A nanobody against a 2Fe-2S ferredoxin, mutation by mutation

The target is a 2Fe-2S ferredoxin from Pseudomonadota: MTVRLRAHHLLCVLTYVGKGYSAAFIANYDGIAERLRRGEDILIVSGPDDICAPLLGEPEPHCLRESAAERDRLAARDVEQLLGRPIRVGASLSLDAATLASMRAAFSAGLTREACQGCEWAGLCTTVAINTYRDTRV

The starting binder is a nanobody of 112 residues: EVQLVESGGGLVQAGGSLRLSCVASGIGASVNNMAWYRQPPGNERDWVATILGGKIKYADSVKGRFTVSRDNAKNTLYLQMNSLEPEDTATYYCWDYIRAIWGQGTLVTVSS

Predicted structure:
């Protein structure tokens, strides 16, 4: 099985602590977090991904906004530069311990967070990073 | 396989300068995506500066006083530290983002 993630969700999973838009969203995200923790590969996709699924039934889903697409572009650029490998639609990767460590170190230093601008959750993500990623589910 | 070794630390008076080096050795070694951290005595490791390709970012506490540079031909990362203050006293480490490895550290002591 492969987890389908849009690029900016590579950053969101670093700080996921079981909070989100709704109970359904959280239940879905918890399942995805467990799959990533077990080492399932990620396929980078465009548009709504496996995390977005519970939101697609809403009148104006967050995941279809132009801002989400721009966050993807910024995240893909930053993560690709950080890891030295392609982060584009169709690329495959896994979040092993070394990759997670590098992504979290850069996130804490603010080097990969242009995609976080305007994000409702940016403050929570900052708090999680300051607390050394305590209670993260990935 | 790849190792990072810091050097250039020592005792310096406040207002002085030091230049630290971090040499990356081993097959495939590079200094493209690197950071400097420091650990003051009895404290946690603090981020100092990062270089990612052509982008450089500094912690607010060192901005304007510290400069990161590198020499790709020598696989060496540098930290030029000017206008040193006693609160700059720490063990300084380099970090490789690609390989997620630390160097062994070099001690800087700034006396008043």
């Amino acid at each position: 099985m492969t987890v389908r993630l849009r690029a900016h969700h590579l950053l969101c999973v670093l700080t996921y602590v079981g909070k989100g838009y709704s109970a359904a969203f959280i239940a879905n995200y918890d399942g995805i977090a467990e799959r990533l923790r077990r080492g399932e590969d990620i396929l980078i996709v465009s548009g709504p991904d496996d995390i977005c699924a519970p939101l697609l039934g809403e009148p104006e889903p967050h995941c279809l906004r132009e801002s989400a697409a721009e966050r993807d572009r910024l995240a893909a650029r930053d993560v690709e530069q950080l890891l030295g490998r392609p982060i584009r639609v169709g690329a495959s990767l896994s979040l092993d311990a070394a990759t997670l460590a590098s992504m979290r170190a850069a996130f804490s230093a603010g080097l990969t967070r242009e995609a976080c601008q305007g994000c409702e959750w940016a403050g929570l993500c900052t708090t999680v990073a300051i607390n050394t990623y305590r209670d993260t589910r990935v | 396989e790849v190792q990072l070794v810091e050097s250039g630390g020592g005792l310096v008076q406040a207002g002085g300068s030091l230049r630290l080096s971090c040499v990356a050795s081993g097959i495939g070694a590079s200094v493209n995506n690197m950071a400097w951290y420091r650990q003051p005595p009895g404290n946690e490791r603090d981020w100092v500066a990062t270089i990612l390709g052509g982008k450089i970012k500094y912690a607010d506490s060192v901005k304007g006083r510290f400069t990161v540079s590198r020499d790709n031909a020598k696989n060496t990362l540098y930290l030029q530290m000017n206008s040193l203050e006693p609160e700059d006293t720490a063990t300084y480490y380099c970090w490789d983002y690609i390989r997620a490895i630390w160097g062994q550290g070099t001690l800087v002591t700034v006396s008043s």

Residues are numbered sequentially along each chain, without an antibody numbering scheme. The site on the target is mostly helical. D78, Q81, L82 and L83 form one stretch, followed by the loop residue G84. A98, S102, A105, A106 and A109 form another, leading into a loop at G110 and L111. Much of this surface is alanine and leucine.

At the start, the binder's N33 in CDR1 and L52 in CDR2 meet the target's Q81 and L82. The binder's framework residue W47, with T50 and K57 of CDR2, covers A109 and L111. In CDR3, W95, Y97 and A100 lie along the target helix from A98 to A106.

Every structure here is a computed model, and every verdict on binding comes from a prediction about the interface, with nothing measured. Each design is made from the best one so far, the incumbent, and compared with it.

1. Does L52Y improve the predicted fit with the target? No, predicted binding becomes much worse. The binder's L52 rests against the target's Q81 and L82, and its backbone forms a hydrogen bond with Q81. With tyrosine there, the complex can no longer be modelled reliably, so we have no new contacts to read. A long, rigid ring may be too much for a space that suits leucine. The starting design remains the incumbent.

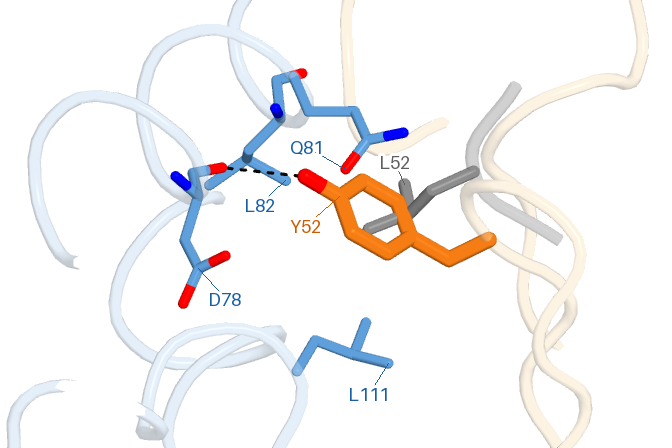
L52Y is shown with the target's D78, Q81, L82 and L111, with the old side chain in gray, the new one in orange and target residues in blue. Throughout, dashed lines are the polar contacts of just the one model drawn; the text follows the consensus of the predictions, so the two can differ.

2. Is the effect of R99S on predicted affinity enhancing, neutral or detrimental? Detrimental. The binder's R99, in CDR3, has no lasting contact with the target, and serine only grazes the target's A98. The contacts do not explain the loss, though arginine may matter to the loop's shape or charge. R99 stays.

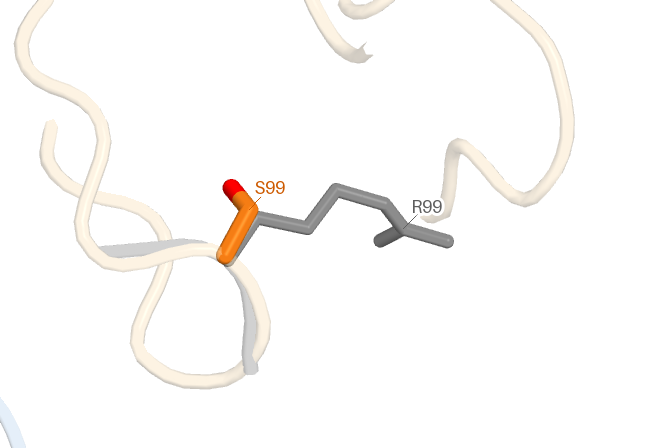
R99S is shown with no target residue close enough to be drawn.

3. What is G54S likely to do to binding? The prediction is that it enhances it. In CDR2, the binder's G54 just brushes the target's Q81, while serine makes no steady contact at all, so a direct interaction cannot account for the gain. Serine allows fewer backbone conformations than glycine and may steady the loop. The G54S design becomes the incumbent.

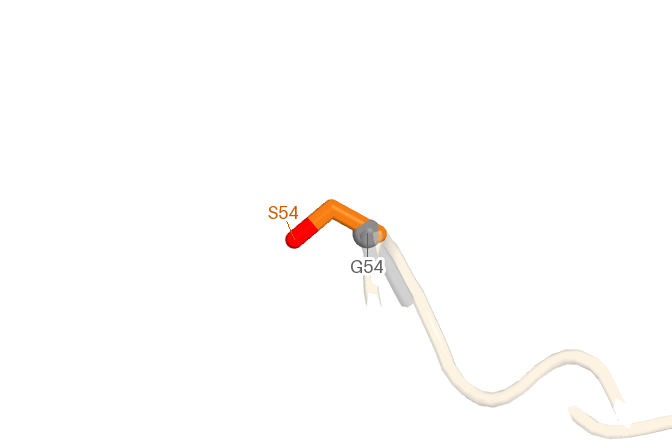
Close-up of G54S, with no target residue near enough to appear.

4. Does R99Y make the binder a better match for the target? No, modelled binding worsens. Where the binder's arginine has no regular partner, tyrosine makes a glancing contact with the target's A98, and the binder's W95 gains contact with A105. These additions do not explain a decline. Since a small side chain and a large aromatic one both fare worse, the cost probably lies in removing arginine. We keep the incumbent.

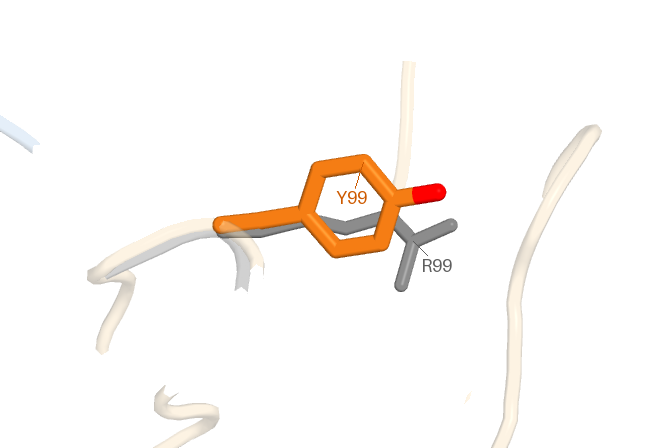
Close-up of R99Y, with no target residue within drawing range.

5. How should we classify T50F: enhancing, neutral or detrimental? Strongly detrimental, by prediction. The binder's T50, in CDR2, sits against the target's L111. Phenylalanine might seem a natural partner for leucine, but the variant has no trustworthy placement on the target. Threonine probably fills the available room already, leaving none for a ring. T50 stays.

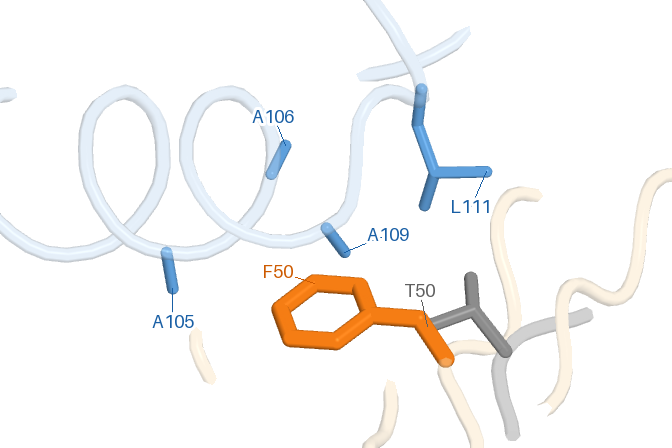
T50F is shown with the target's A105, A106, A109 and L111.

6. What would we expect K55I to do to binding? It is predicted to diminish it sharply. In the incumbent, the binder's K55 reaches from CDR2 to form a hydrogen bond with the backbone of the target's L111. Isoleucine is shorter and uncharged, and its side chain cannot donate such a bond. No dependable complex emerges, which suggests that this position needs a long polar side chain. The mutation is dropped.

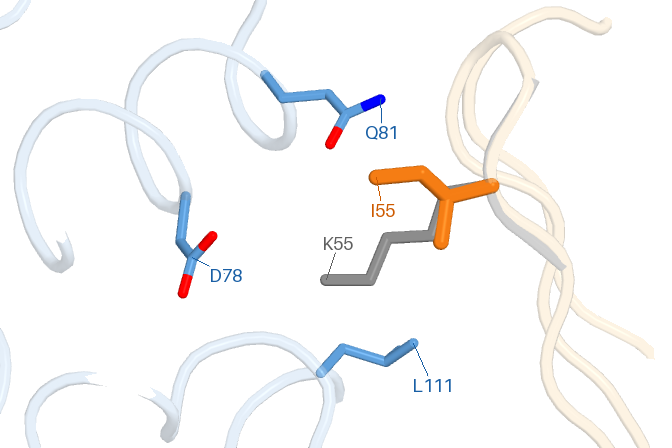
K55I is laid onto the earlier design's pose, with the target's D78, Q81 and L111.

7. Does N33I improve complementarity in the model? No, predicted binding falls a long way. The binder's N33 forms hydrogen bonds with the target's backbone at Q81 and L82. Isoleucine is similar in size but has no amide, and the variant's binding mode is too uncertain to interpret. Covering backbone polar groups without giving them a partner is generally costly, and that may be the trouble here. N33 stays.

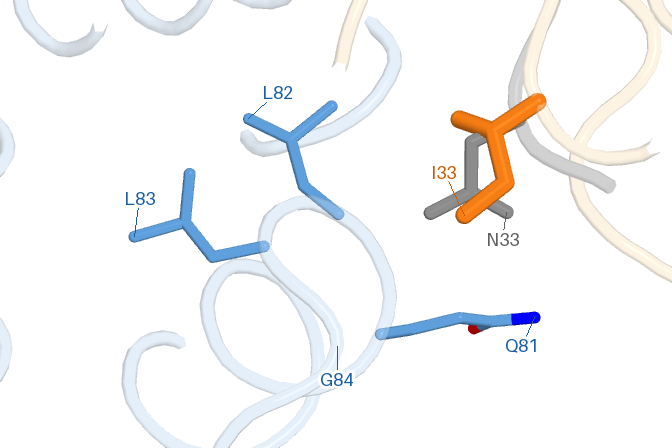
N33I is shown with the target's Q81, L82, L83 and G84.

8. Is Y97L enhancing, neutral or detrimental for computed affinity? Very detrimental. The binder's Y97 lies against the target's L82, S102, A105 and A106, spanning both helical stretches, while its backbone forms a hydrogen bond with S102. With leucine, the model cannot settle on a complex. Leucine is hydrophobic too, so hydrophobicity alone seems insufficient, and tyrosine's particular shape or chemistry probably matters. The incumbent stands.

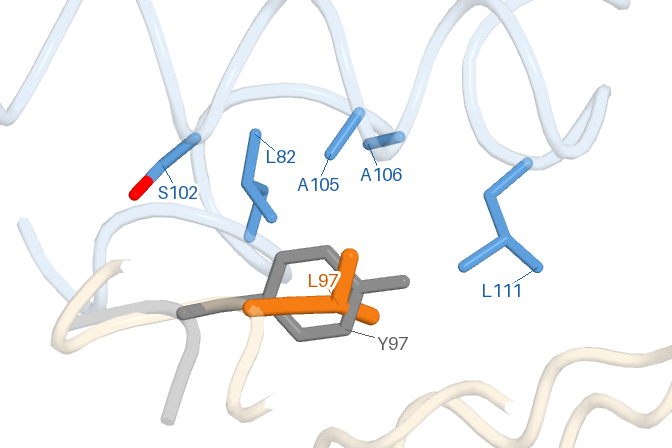
Y97L is shown with the target's L82, S102, A105, A106 and L111.

9. What is the likely effect of K55R? Binding is predicted to strengthen. Like lysine, the binder's new arginine forms a hydrogen bond with the backbone of the target's L111, and it also presses against that residue. Its flat guanidinium group offers more surface while keeping the charge and the ability to donate hydrogen bonds. That fits the result with isoleucine: extra contact seems useful as long as the polar bond survives. The incumbent is now G54S/K55R.

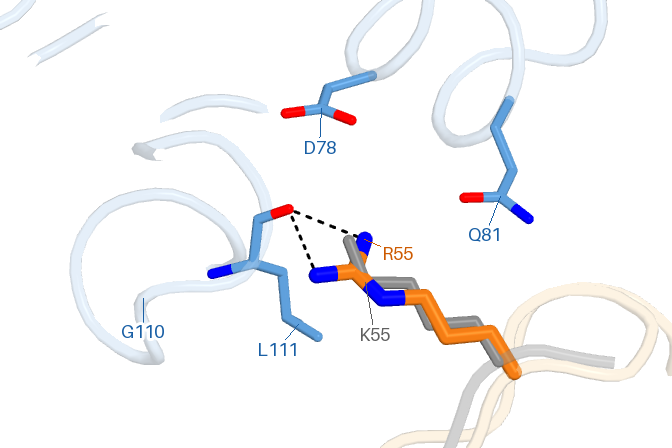
K55R is shown with the target's D78, Q81, G110 and L111.

10. With S54 and R55 in place, does L52Y improve the fit? No, predicted binding is again far worse. The binder's L52 still lies against the target's Q81 and L82, with its backbone bonded to Q81, and the tyrosine variant again yields no credible arrangement of the two proteins. The nearby mutations in CDR2 apparently make no room for the ring. L52 stays.

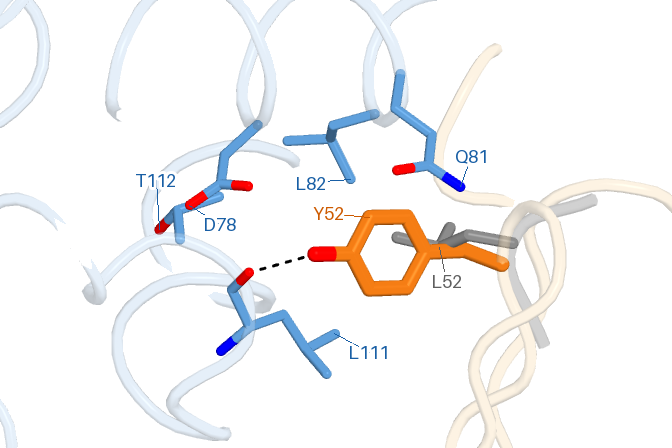
L52Y is shown with the target's D78, Q81, L82, L111 and T112.

11. Where does Y97F fall: enhancing, neutral or detrimental? It is severely detrimental to predicted affinity. Phenylalanine keeps the ring that the binder's Y97 sets against the target's L82, S102, A105 and A106, yet the variant cannot be placed with confidence. The modelled hydrogen bond to S102 comes from the binder's backbone, so the contacts do not explain this result. Both leucine and phenylalanine lack the hydroxyl, which suggests that it has a role we cannot see. Y97 stays.

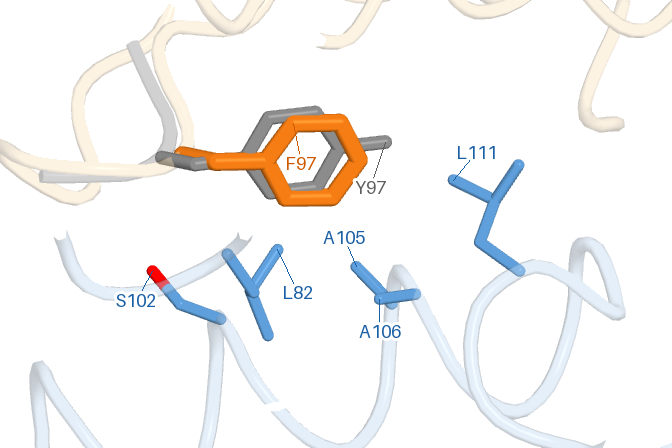
Y97F is shown with the target's L82, S102, A105, A106 and L111.

12. What is D96L likely to do to binding? Little or nothing, the prediction says. In CDR3, the binder's D96 only skims the target's S102, and leucine has no steady contact. Elsewhere, the binder's W95 trades contact with S102 for A105, its R55 stops pressing against L111, and its I98 loses contact with L83. These shifts leave no clear net effect, a caution against reading too much into any single contact. The incumbent is unchanged.

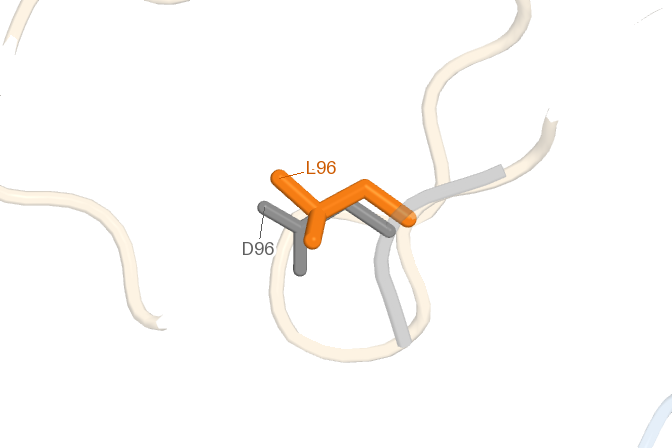
D96L is shown with no target residue close enough to be drawn.

13. Does W95F improve complementarity at the interface? Yes, predicted binding improves. The binder's W95, at the base of CDR3, rests on the target's A101 and S102, whereas phenylalanine touches only S102. The gain therefore comes without added contact at this position. The smaller ring may let the loop sit more comfortably against the helix, although the contacts do not establish that. G54S/K55R/W95F becomes the incumbent.

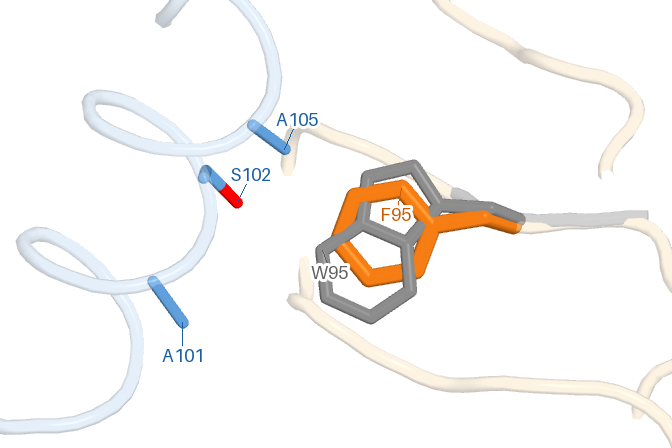
W95F is shown with the target's A101, S102 and A105.

14. Now that F95 is present, is L52Y enhancing, neutral or detrimental? Strongly detrimental in the prediction, though this time there is a complex to inspect. The binder's tyrosine keeps leucine's contacts with the target's Q81 and L82, and also reaches L111, forming a hydrogen bond with its backbone. The binder's R55 loses its own bond to that backbone and forms a salt bridge with the target's D78, while coming close to the like-charged R77. Tyrosine appears to displace its neighbor. Since it also fares badly when position 55 is lysine, crowding within CDR2 is a plausible common cause. L52 stays.

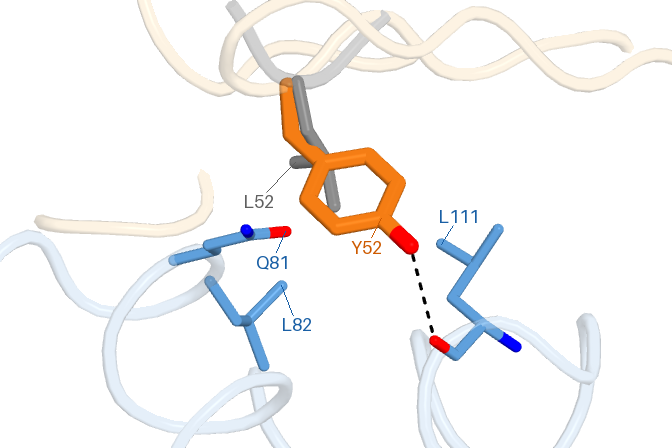
L52Y is shown with the target's Q81, L82 and L111.

15. What should we expect from N33V? Predicted binding is greatly diminished. Valine, like isoleucine, cannot reproduce the hydrogen bonds from the binder's N33 to the target's backbone at Q81 and L82, and no reliable complex is found. A smaller hydrophobic side chain does not help, which points to the missing amide more than to bulk. The incumbent holds.

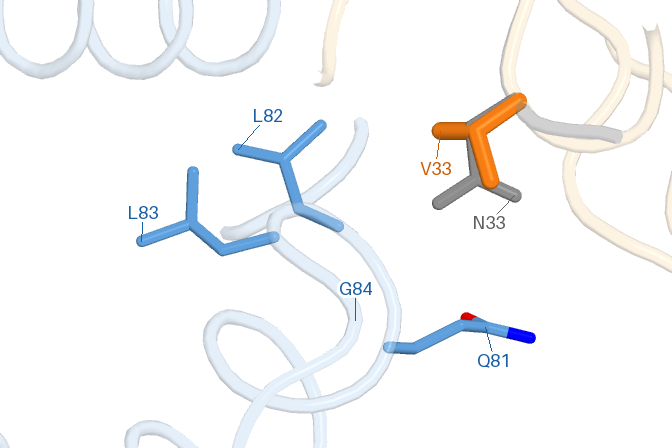
N33V is laid onto the earlier design's pose, with the target's Q81, L82, L83 and G84.

The best design overall is G54S/K55R/W95F, which has a confidently modelled interface and is predicted to bind far better than the start: EVQLVESGGGLVQAGGSLRLSCVASGIGASVNNMAWYRQPPGNERDWVATILGSRIKYADSVKGRFTVSRDNAKNTLYLQMNSLEPEDTATYYCFDYIRAIWGQGTLVTVSS

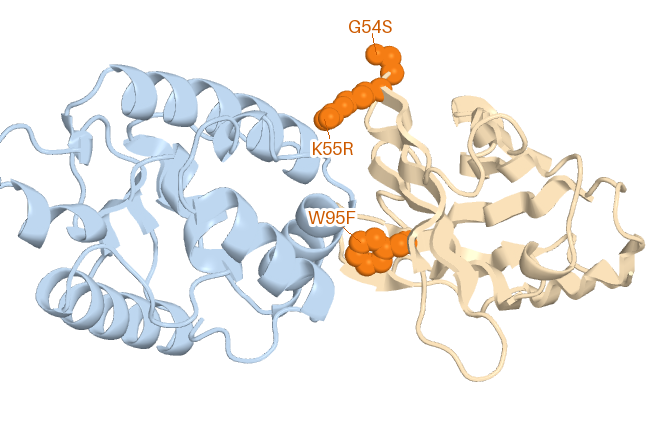
The whole final complex is shown with the target in pale blue, the binder in pale orange and the side chains that differ from the start as orange spheres.

So what does this target want from a binder? The predictions favor hydrogen bond donors facing its exposed backbone. The binder's N33 serves Q81 and L82, its K57 serves A109 and G110, and its R55 serves L111 while also bonding to Q81. Position 55 does best with arginine, and aliphatic replacements at 33 or 55 are to be avoided.

Between these polar anchors, the predictions favor side chains of closely matched size. Tyrosine at binder position 97 spans the target's helices, and neither leucine nor phenylalanine can replace it. The binder's T50 against L111 and L52 against Q81 and L82 are both preferred to the aromatic rings tried there, and phenylalanine is preferred to tryptophan at 95. The binder's W47, I98 and A100 add contact with the target's A109, L83 and A98, respectively, though they are untested.

Away from direct contact, the predictions favor serine at binder position 54 and arginine at 99, and are indifferent between aspartate and leucine at 96. Above all, they favor preserving the hydrogen bonds to the target's backbone over adding hydrophobic bulk.